# Reshaping a nanobody against an MntA antitoxin

The surface our nanobody covers is mostly helical, mixing greasy side chains with histidines and a few charges. It belongs to an MntA family adenylyltransferase, the antitoxin of a type VII toxin-antitoxin system from Gammaproteobacteria. All structures and effects on binding here are computed, with a model judging each interface, and none is measured.

Target sequence: MPQSGQATENATLQAVRALLPALVAQGVSTVIVFGSAARNALHFDSDLDIAVQLAQPLCLAKRQQLIELLTLATGRAIDLIDLRTVGEPLRGQILHTGIRLHGSTEDYANIMQKHVYDMEDFMPYVARLHQERQKAWLK

Starting nanobody, numbered sequentially rather than by an antibody scheme: EVQLVESGGGQVETGGSLRLSCQASGSDFSDLQLAWFRQRPGKEREFVATIQPNDVDTTYGSSVKGRFTISRDNAKSTVYLQMNSLKPEDTAVYYCYAHRGAGVSWGQGTQVTVSS

Predicted structure:
């Protein structure tokens, strides 16, 4: 059991966990569920937010294949995120609250390092924009 | 906004142990993902360990797994890194990191030096 803090895993997480061998056979090396499913806050019409990593960025065909597998297994519309190409702020949100159902610690560490690197590149720019907007209002 | 202050760094012999502490100030410590990164001489900052807001889910870098333990005490707004079986390769500045959504905060770092 990769998650703690949940006494009974919701049916959607159970379905994804049961699908893991099929996802791995399709080349998936990392699976992180995030959003309402990860917070145990699903409604009957909620999408499944799920992030995956493969050896290569998802092409359209592979994306469609994975969505079909996940839709059939869960009965939900799938919001599928590619961890190789995701940017901020979504990557940070996935790391913050996501439940890793599958994946190596090395891959997770690399995703954390990319998050940190991207935030360091953008922090001076974001701080400057915030300061300029504040100054404009005070004039 | 969260402010982070590390302590507990120092010099230790190979095979020794140190415990780093990082005290947070600001709002809602229990909702933070906390982590330790380190920067070895001449290298980029690298991931060491992280602990999720639920304080049970942890992840470790491969070079420290089995030797380092991250933990948190929400009542004290503090995250810890217990470092055992230290090696010269662990010599680095260790940085505390806090993260909520996309928002990040860093500490100033604490030096750990492991002598042969």
């Amino acid at each position: 059991m990769p998650q703690s803090g949940q006494a009974t895993e919701n049916a959607t997480l159970q379905a994804v966990r049961a699908l893991l061998p099929a996802l791995v056979a399709q080349g998936v090396s990392t699976v992180i569920v995030f959003g309402s499913a990860a917070r145990n806050a699903l409604h009957f019409d909620s999408d499944l937010d799920i992030a995956v990593q493969l050896a290569q960025p998802l092409c359209l065909a592979k994306r469609q294949q994975l969505i079909e597998l996940l839709t059939l297994a869960t009965g939900r519309a799938i919001d599928l995120i590619d961890l190789r190409t995701v940017g901020e702020p979504l990557r940070g949100q996935i790391l913050h609250t996501g439940i890793r159902l599958h994946g190596s610690t090395e891959d997770y560490a690399n995703i954390m390092q990319k998050h940190v690197y991207d935030m360091e590149d953008f922090m001076p720019y974001v701080a400057r924009l915030h300061q300029e907007r504040q100054k404009a209002w005070l004039k | 906004e969260v402010q982070l202050v590390e302590s507990g760094g120092g010099q230790v012999e190979t095979g020794g142990s140190l415990r780093l502490s990082c005290q947070a100030s600001g709002s809602d410590f229990s909702d933070l993902q906390l982590a330790w990164f380190r920067q070895r001489p001449g290298k980029e900052r690298e991931f060491v360990a992280t602990i999720q807001p639920n304080d049970v889910d942890t992840t470790y870098g491969s070079s420290v797994k089995g030797r380092f333990t991250i933990s948190r005490d929400n009542a004290k707004s503090t995250v810890y890194l217990q470092m055992n079986s230290l090696k010269p390769e662990d010599t680095a500045v260790y940085y505390c990191y806090a993260h909520r959504g996309a928002g990040v905060s860093w500490g100033q770092g604490t030096q750990v030096t492991v002598s042969s």

At the outset, the binder's CDR loops gather around target His96. Its framework residues Phe37, Phe47 and Trp106 cover a helical stretch that includes target Met112 and Val116, and its Arg45 pairs with target Glu120. Each mutant is compared with the template, the best design so far.

## H99Y

Binder His99, in CDR3, lies against target Gly92, Leu95, His96 and His115. What happens when it becomes tyrosine?

Result: The calculation disfavors the change. Tyrosine gives up histidine's hydrogen bond to the Gly92 backbone and its contact with Leu95. The binder shifts, and its Gln52 and Gly101 lose hydrogen bonds to target His96, suggesting that the longer ring fits poorly among these neighbors.

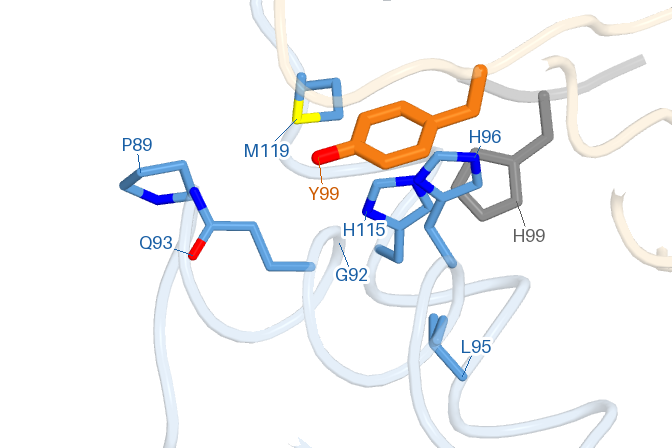
H99Y near target Gly92, Leu95, His96 and His115, with the old side chain gray, the new one orange and target residues blue. Here and below, any dashes link polar atoms that lie close in one sampled model; the discussion ignores those that don't recur across predictions.

## T50S, Y97V and G101N

How does the binder fare with smaller side chains at 50 in CDR2 and 97 in CDR3, and an asparagine at 101?

Result: This mutant is disfavored. Asn101 adds contact with target Gln93 and a hydrogen bond to His96, while position 50 stays marginal. However, Val97 loses tyrosine's packing on target Met112 and Val116 and its hydrogen bond to His115. That loss may outweigh the gains.

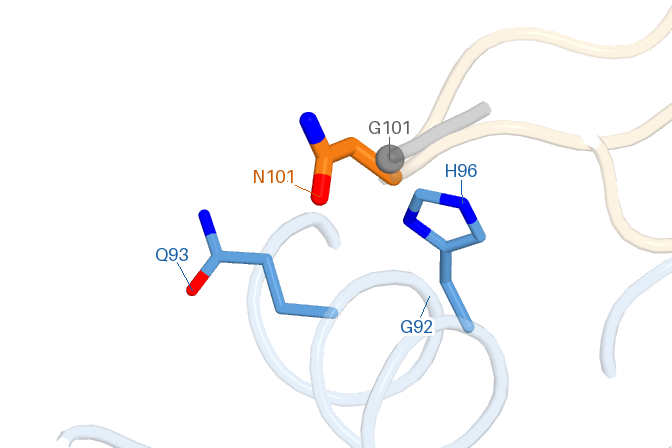
G101N beside target Gly92, Gln93 and His96.

## Q33Y, T50G and D57R

Binder Gln33, in CDR1, touches target His96 and hydrogen bonds to Tyr108. What if it becomes aromatic, while CDR2 gains a glycine and reverses a charge?

Result: The calculation strongly disfavors the combination. It finds no reliable placement for the binder, so there are no new contacts to read and no single change to blame.

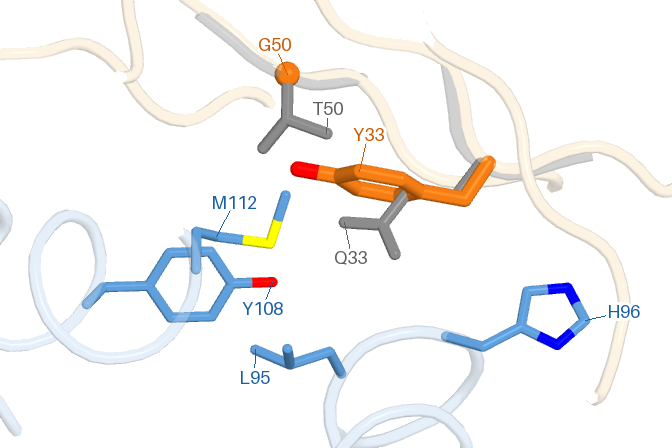
Q33Y and T50G near target Leu95, His96, Tyr108 and Met112, with the mutant laid onto the template's pose.

## V56H

Binder Val56, in CDR2, only brushes target Ser4. Does a histidine here matter?

Result: The change is favored and enters the template. His56 makes no lasting target contact, yet binder Asp57 gains a salt bridge to target Arg100, Gln52 a hydrogen bond to target Tyr108, and Phe47 a backbone hydrogen bond to target Gln113. The effect seems indirect, perhaps through the shape of the loop.

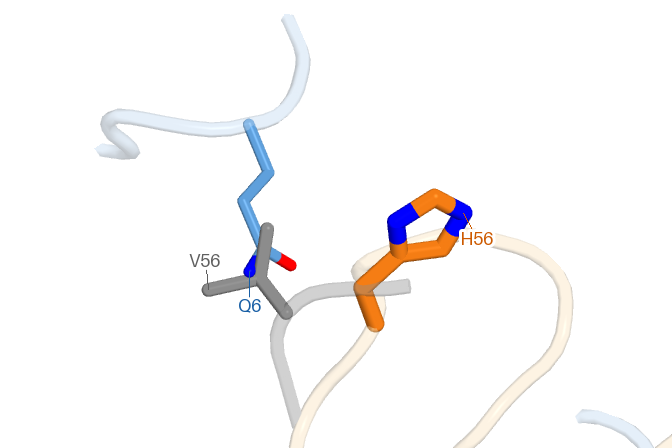
V56H near target Gln6, with the old binder laid onto the new pose.

## D31Q, D55L and H56N

The backbone of binder Asp31 hydrogen bonds to target His96, while positions 55 and 56 have no firm target partner. What follows from replacing all three?

Result: The mutant is strongly disfavored, and the model cannot settle on a pose. It removes two negative charges along with His56, but their effects cannot be separated.

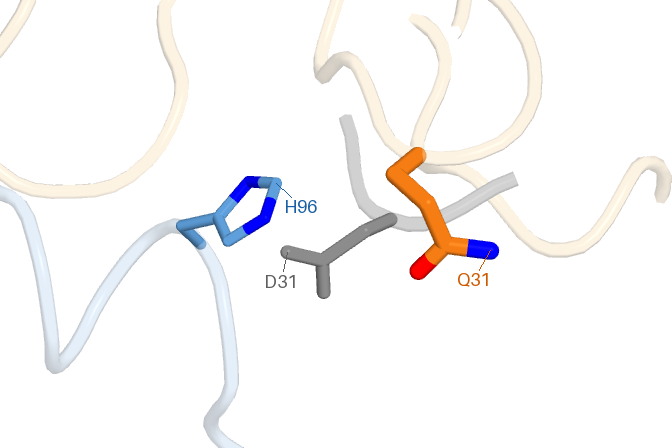
D31Q beside target His96.

## H56S

What about a small, polar serine at binder position 56, with nothing else changed?

Result: The calculation disfavors serine. Neither residue holds on to the target, but the bridge from binder Asp57 to target Arg100 disappears, as do contacts from CDR3 to target Gln93 and His115. Position 56 again appears to act through other residues.

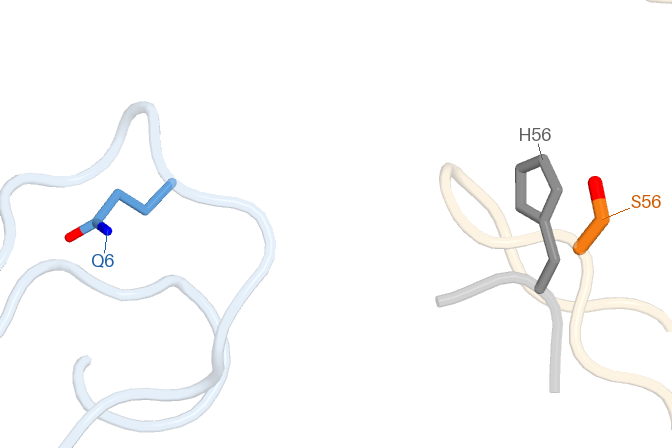
H56S near target Gln6.

## D31P, Q33Y and R100L

Binder Asp31, Gln33 and Arg100 all meet target His96. How do proline, tyrosine and leucine do in their places?

Result: Together they are heavily disfavored, with no dependable pose. Proline restricts the backbone and tyrosine adds bulk, so either could disturb CDR1, though neither is tested alone.

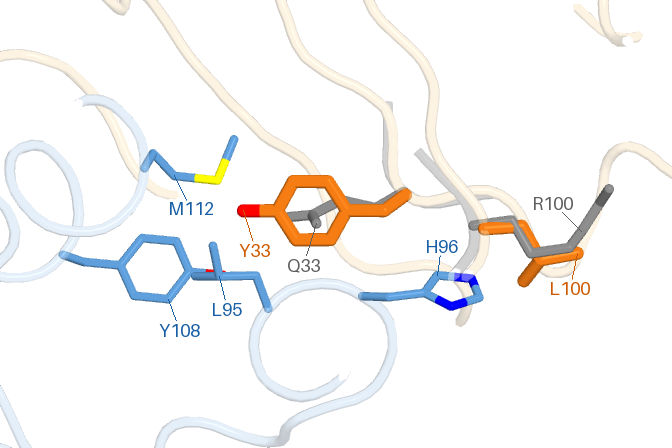
Q33Y and R100L near target Leu95, His96, Tyr108 and Met112, with the mutant laid onto the template's pose.

## Q33L, D55P and A102S

Suppose binder position 33 takes leucine, 55 takes proline, and Ala102, which rests on target Pro89, takes serine. Which way does the prediction move?

Result: The calculation strongly disfavors this set. The binder's placement is too uncertain for contacts to explain why, and a verdict on the group is not a verdict on each member.

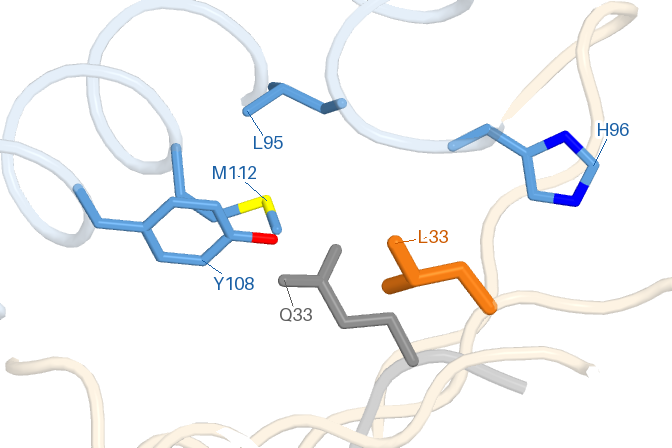
Q33L near target Leu95, His96, Tyr108 and Met112.

## D31W, Q33L and H99Y

What do we get when Q33L and H99Y come together with a tryptophan at binder position 31?

Result: This mutant is favored and becomes the template. Trp31 keeps the backbone hydrogen bond to target His96 and adds packing on His96 and Thr97. Leu33 trades glutamine's hydrogen bond to target Tyr108 for nonpolar contact with Leu95 and Met112. Tyr99 lies against target Gly92, His96 and His115.

The pose shifts, and binder positions 100 and 101 loosen their hold, but the added packing plausibly compensates. H99Y was disfavored alone and Q33L in other company, so context seems to matter.

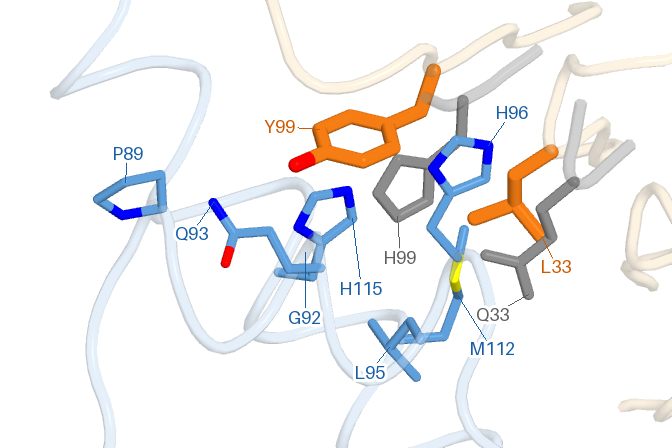
H99Y and Q33L among target Pro89, Gly92, Gln93, Leu95, His96, Met112 and His115.

## L33A

What happens if binder Leu33 is trimmed to alanine?

Result: Alanine is strongly disfavored. It still touches target His96 but no longer reaches Leu95 or Met112. The binder moves, and although its Thr50 and Tyr97 find new contacts, Trp31 loses its hold on target His96 and Thr97. This isolated change suggests that leucine both fills a nonpolar space and keeps CDR1 seated.

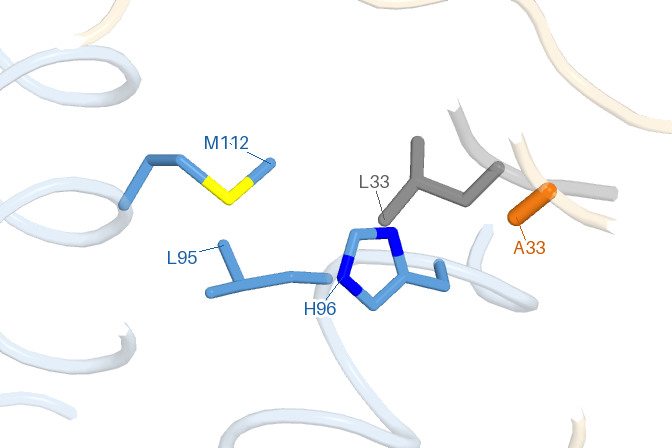
L33A beside target Leu95, His96 and Met112.

## T59I, R100D and V104S

How does a greasier side chain at 59 in CDR2 combine with a charge reversal and a serine in CDR3?

Result: The calculation favors the trio, and all three join the template. Ile59 keeps threonine's packing on target Thr105 and Tyr108 but gives up its hydrogen bond to target Arg100. Binder Asp100, like the arginine before it, only grazes target His96. Ser104 largely withdraws from target Met119, which binder Tyr99 now reaches. Isoleucine may suit the face of Tyr108, but the contacts do not clearly explain the gain.

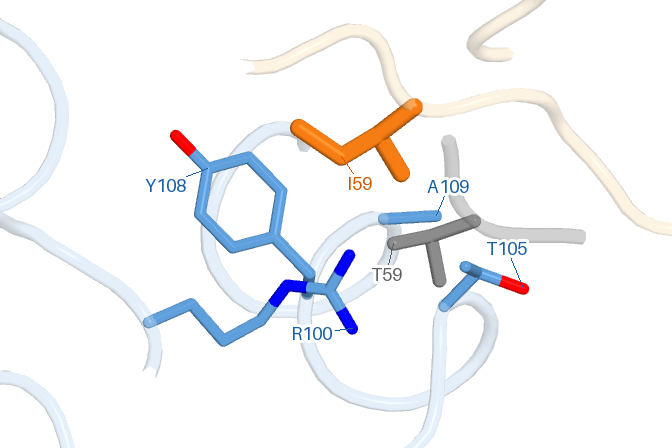
T59I near target Arg100, Thr105, Tyr108 and Ala109.

## Y97F

What does removing just the hydroxyl of binder Tyr97 do?

Result: Phenylalanine is disfavored. The hydrogen bond to target His115 goes, along with packing on His115 and Met112, leaving the ring against Val116. The hydroxyl probably holds the ring where it can cover this patch.

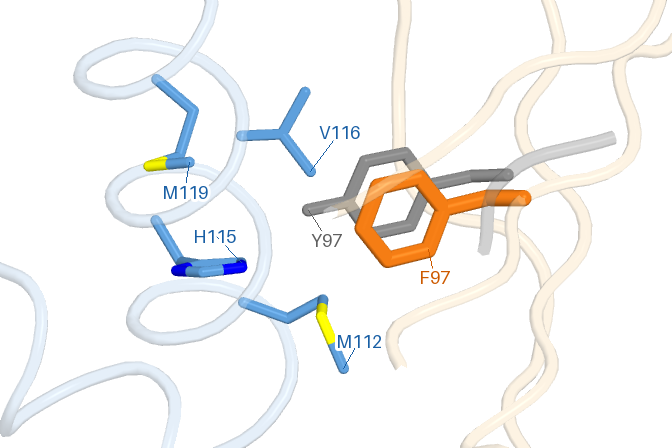
Y97F beside target Met112, His115, Val116 and Met119.

## D57G, Y97E and Y99W

What if the binder takes a glycine at 57, a glutamate at 97 and a larger ring at 99?

Result: The calculation strongly disfavors the mutant and offers no trustworthy pose. Glycine cannot pair with target Arg100, glutamate would bring charge to nonpolar Met112 and Val116, and tryptophan might crowd the site. Any of these could contribute.

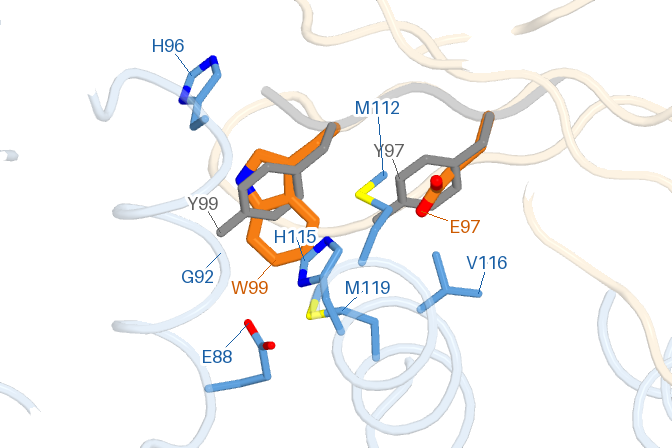
Y99W and Y97E near target Gly92, His96, Met112, His115 and Val116, with the mutant laid onto the template's pose.

## L32D, L33I and P53D

How do aspartates at binder positions 32 and 53 work alongside isoleucine at 33?

Result: They are strongly disfavored as a group. Asp32 gains a hydrogen bond to target His96, and Ile33 contacts Leu95, His96 and Met112. But Asp53 loses proline's packing on His96, binder Trp31 stops packing on His96 and Thr97, and binder Gln52 releases the Leu95 backbone. The new polar contact apparently cannot repay these losses.

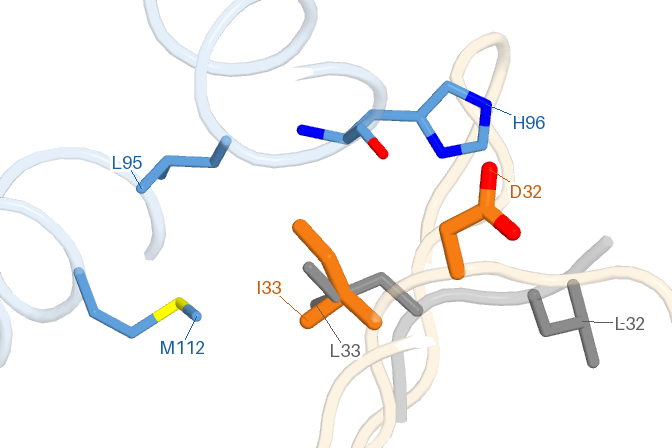
L33I and L32D near target Leu95, His96 and Met112.

## L32F, L33F and G101R

What comes of two phenylalanines in CDR1 and an arginine in CDR3?

Result: The calculation weighs heavily against them. Phe33 contacts target Leu95, His96 and Met112, while Phe32 and Arg101 only skim His96. Elsewhere, binder Phe47 and Gln52 lose hydrogen bonds to target Gln113 and His96, and the bridge to target Arg100 breaks. The added bulk may strain the wider fit.

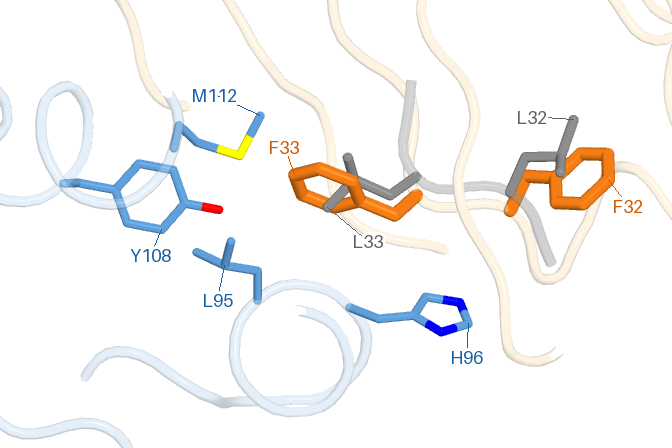
L33F and L32F near target Leu95, His96, Tyr108 and Met112.

## Y97H, D100T and S104A

How does CDR3 respond to histidine at 97, threonine at 100 and alanine at 104?

Result: This mutant is strongly disfavored. Positions 100 and 104 remain peripheral. His97 keeps contact with target Val116 but loses Met112 and His115, much as phenylalanine did. A shorter polar ring seems unable to stand in for tyrosine, though the other changes may share the cost.

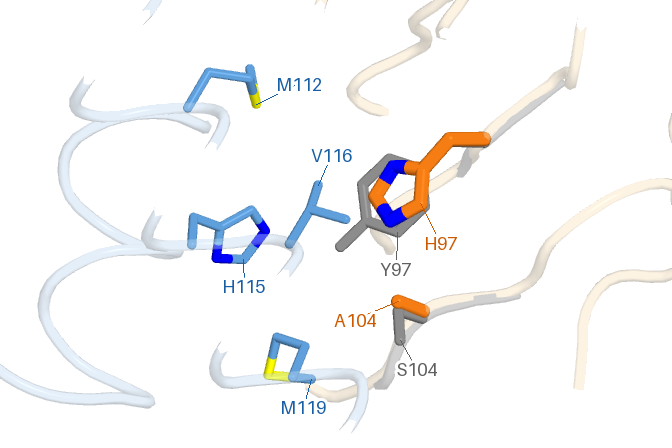
Y97H and S104A near target Met112, His115, Val116 and Met119.

## Q52G, I59T and Y99L

What happens when binder Gln52 loses its side chain, position 59 returns to threonine and Tyr99 becomes leucine?

Result: The calculation disfavors the combination. Gly52 loses glutamine's hydrogen bonds to the backbone of target Leu95, His96 and Gly98. Leu99 gains Leu95 and a backbone hydrogen bond to His96 but leaves His115 and Met119. Thr59 again bonds to target Arg100, yet the pose shifts and binder Asp57 loses its bridge to that residue. The losses plausibly outweigh the gains.

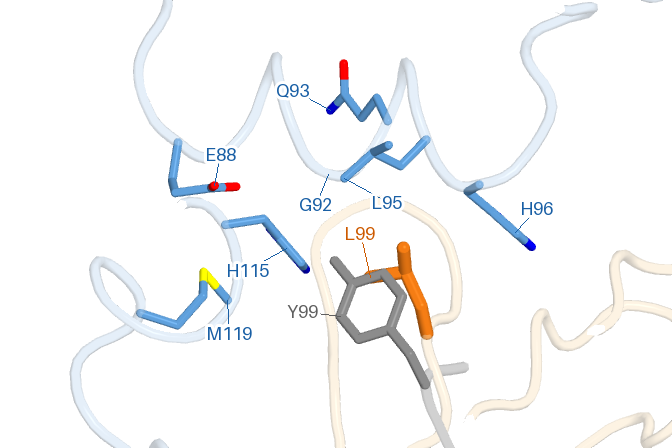
Y99L among target Gly92, Leu95, His96, His115 and Met119.

## What this target wants from a binder

The best design carries D31W, Q33L, V56H, T59I, H99Y, R100D and V104S. The calculation strongly favors it over the starting nanobody and models its interface with confidence.

Final sequence: EVQLVESGGGQVETGGSLRLSCQASGSDFSWLLLAWFRQRPGKEREFVATIQPNDHDTIYGSSVKGRFTISRDNAKSTVYLQMNSLKPEDTAVYYCYAYDGAGSSWGQGTQVTVSS

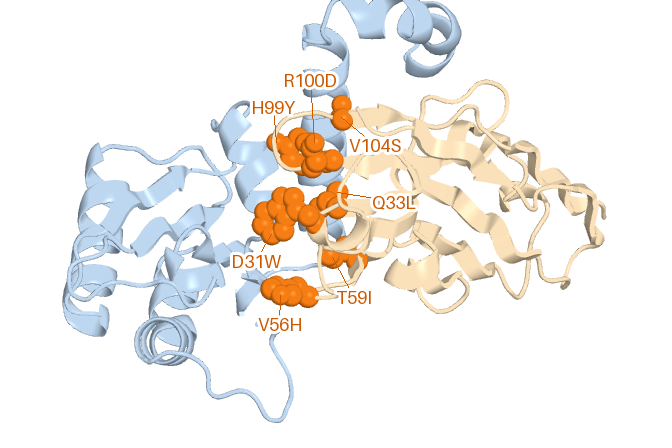
The final complex, with the target pale blue, the binder pale orange and side chains that differ from the start as orange spheres.

The predictions favor enclosing target His96 with binder Trp31, Leu33, Pro53 and Tyr99, while Gln52 hydrogen bonds to the nearby target backbone. Position 33 appears to suit a medium-sized nonpolar side chain, although leucine, like tyrosine at 99, is favored only in combination.

Along the target's Met112, His115 and Val116 patch, they favor tyrosine at binder position 97, with both ring and hydroxyl. Binder Phe37, Phe47 and Trp106 provide aromatic cover nearby and Arg45 pairs with target Glu120, though these framework positions are never varied. In CDR2, the favored arrangement has Ile59 against target Tyr108, Asp57 paired with target Arg100, and His56 apparently helping indirectly.

The predictions argue against trimming Leu33 or replacing Tyr97. Less directly, they warn against aromatic rings at 33 and against new contacts that come at the cost of established ones.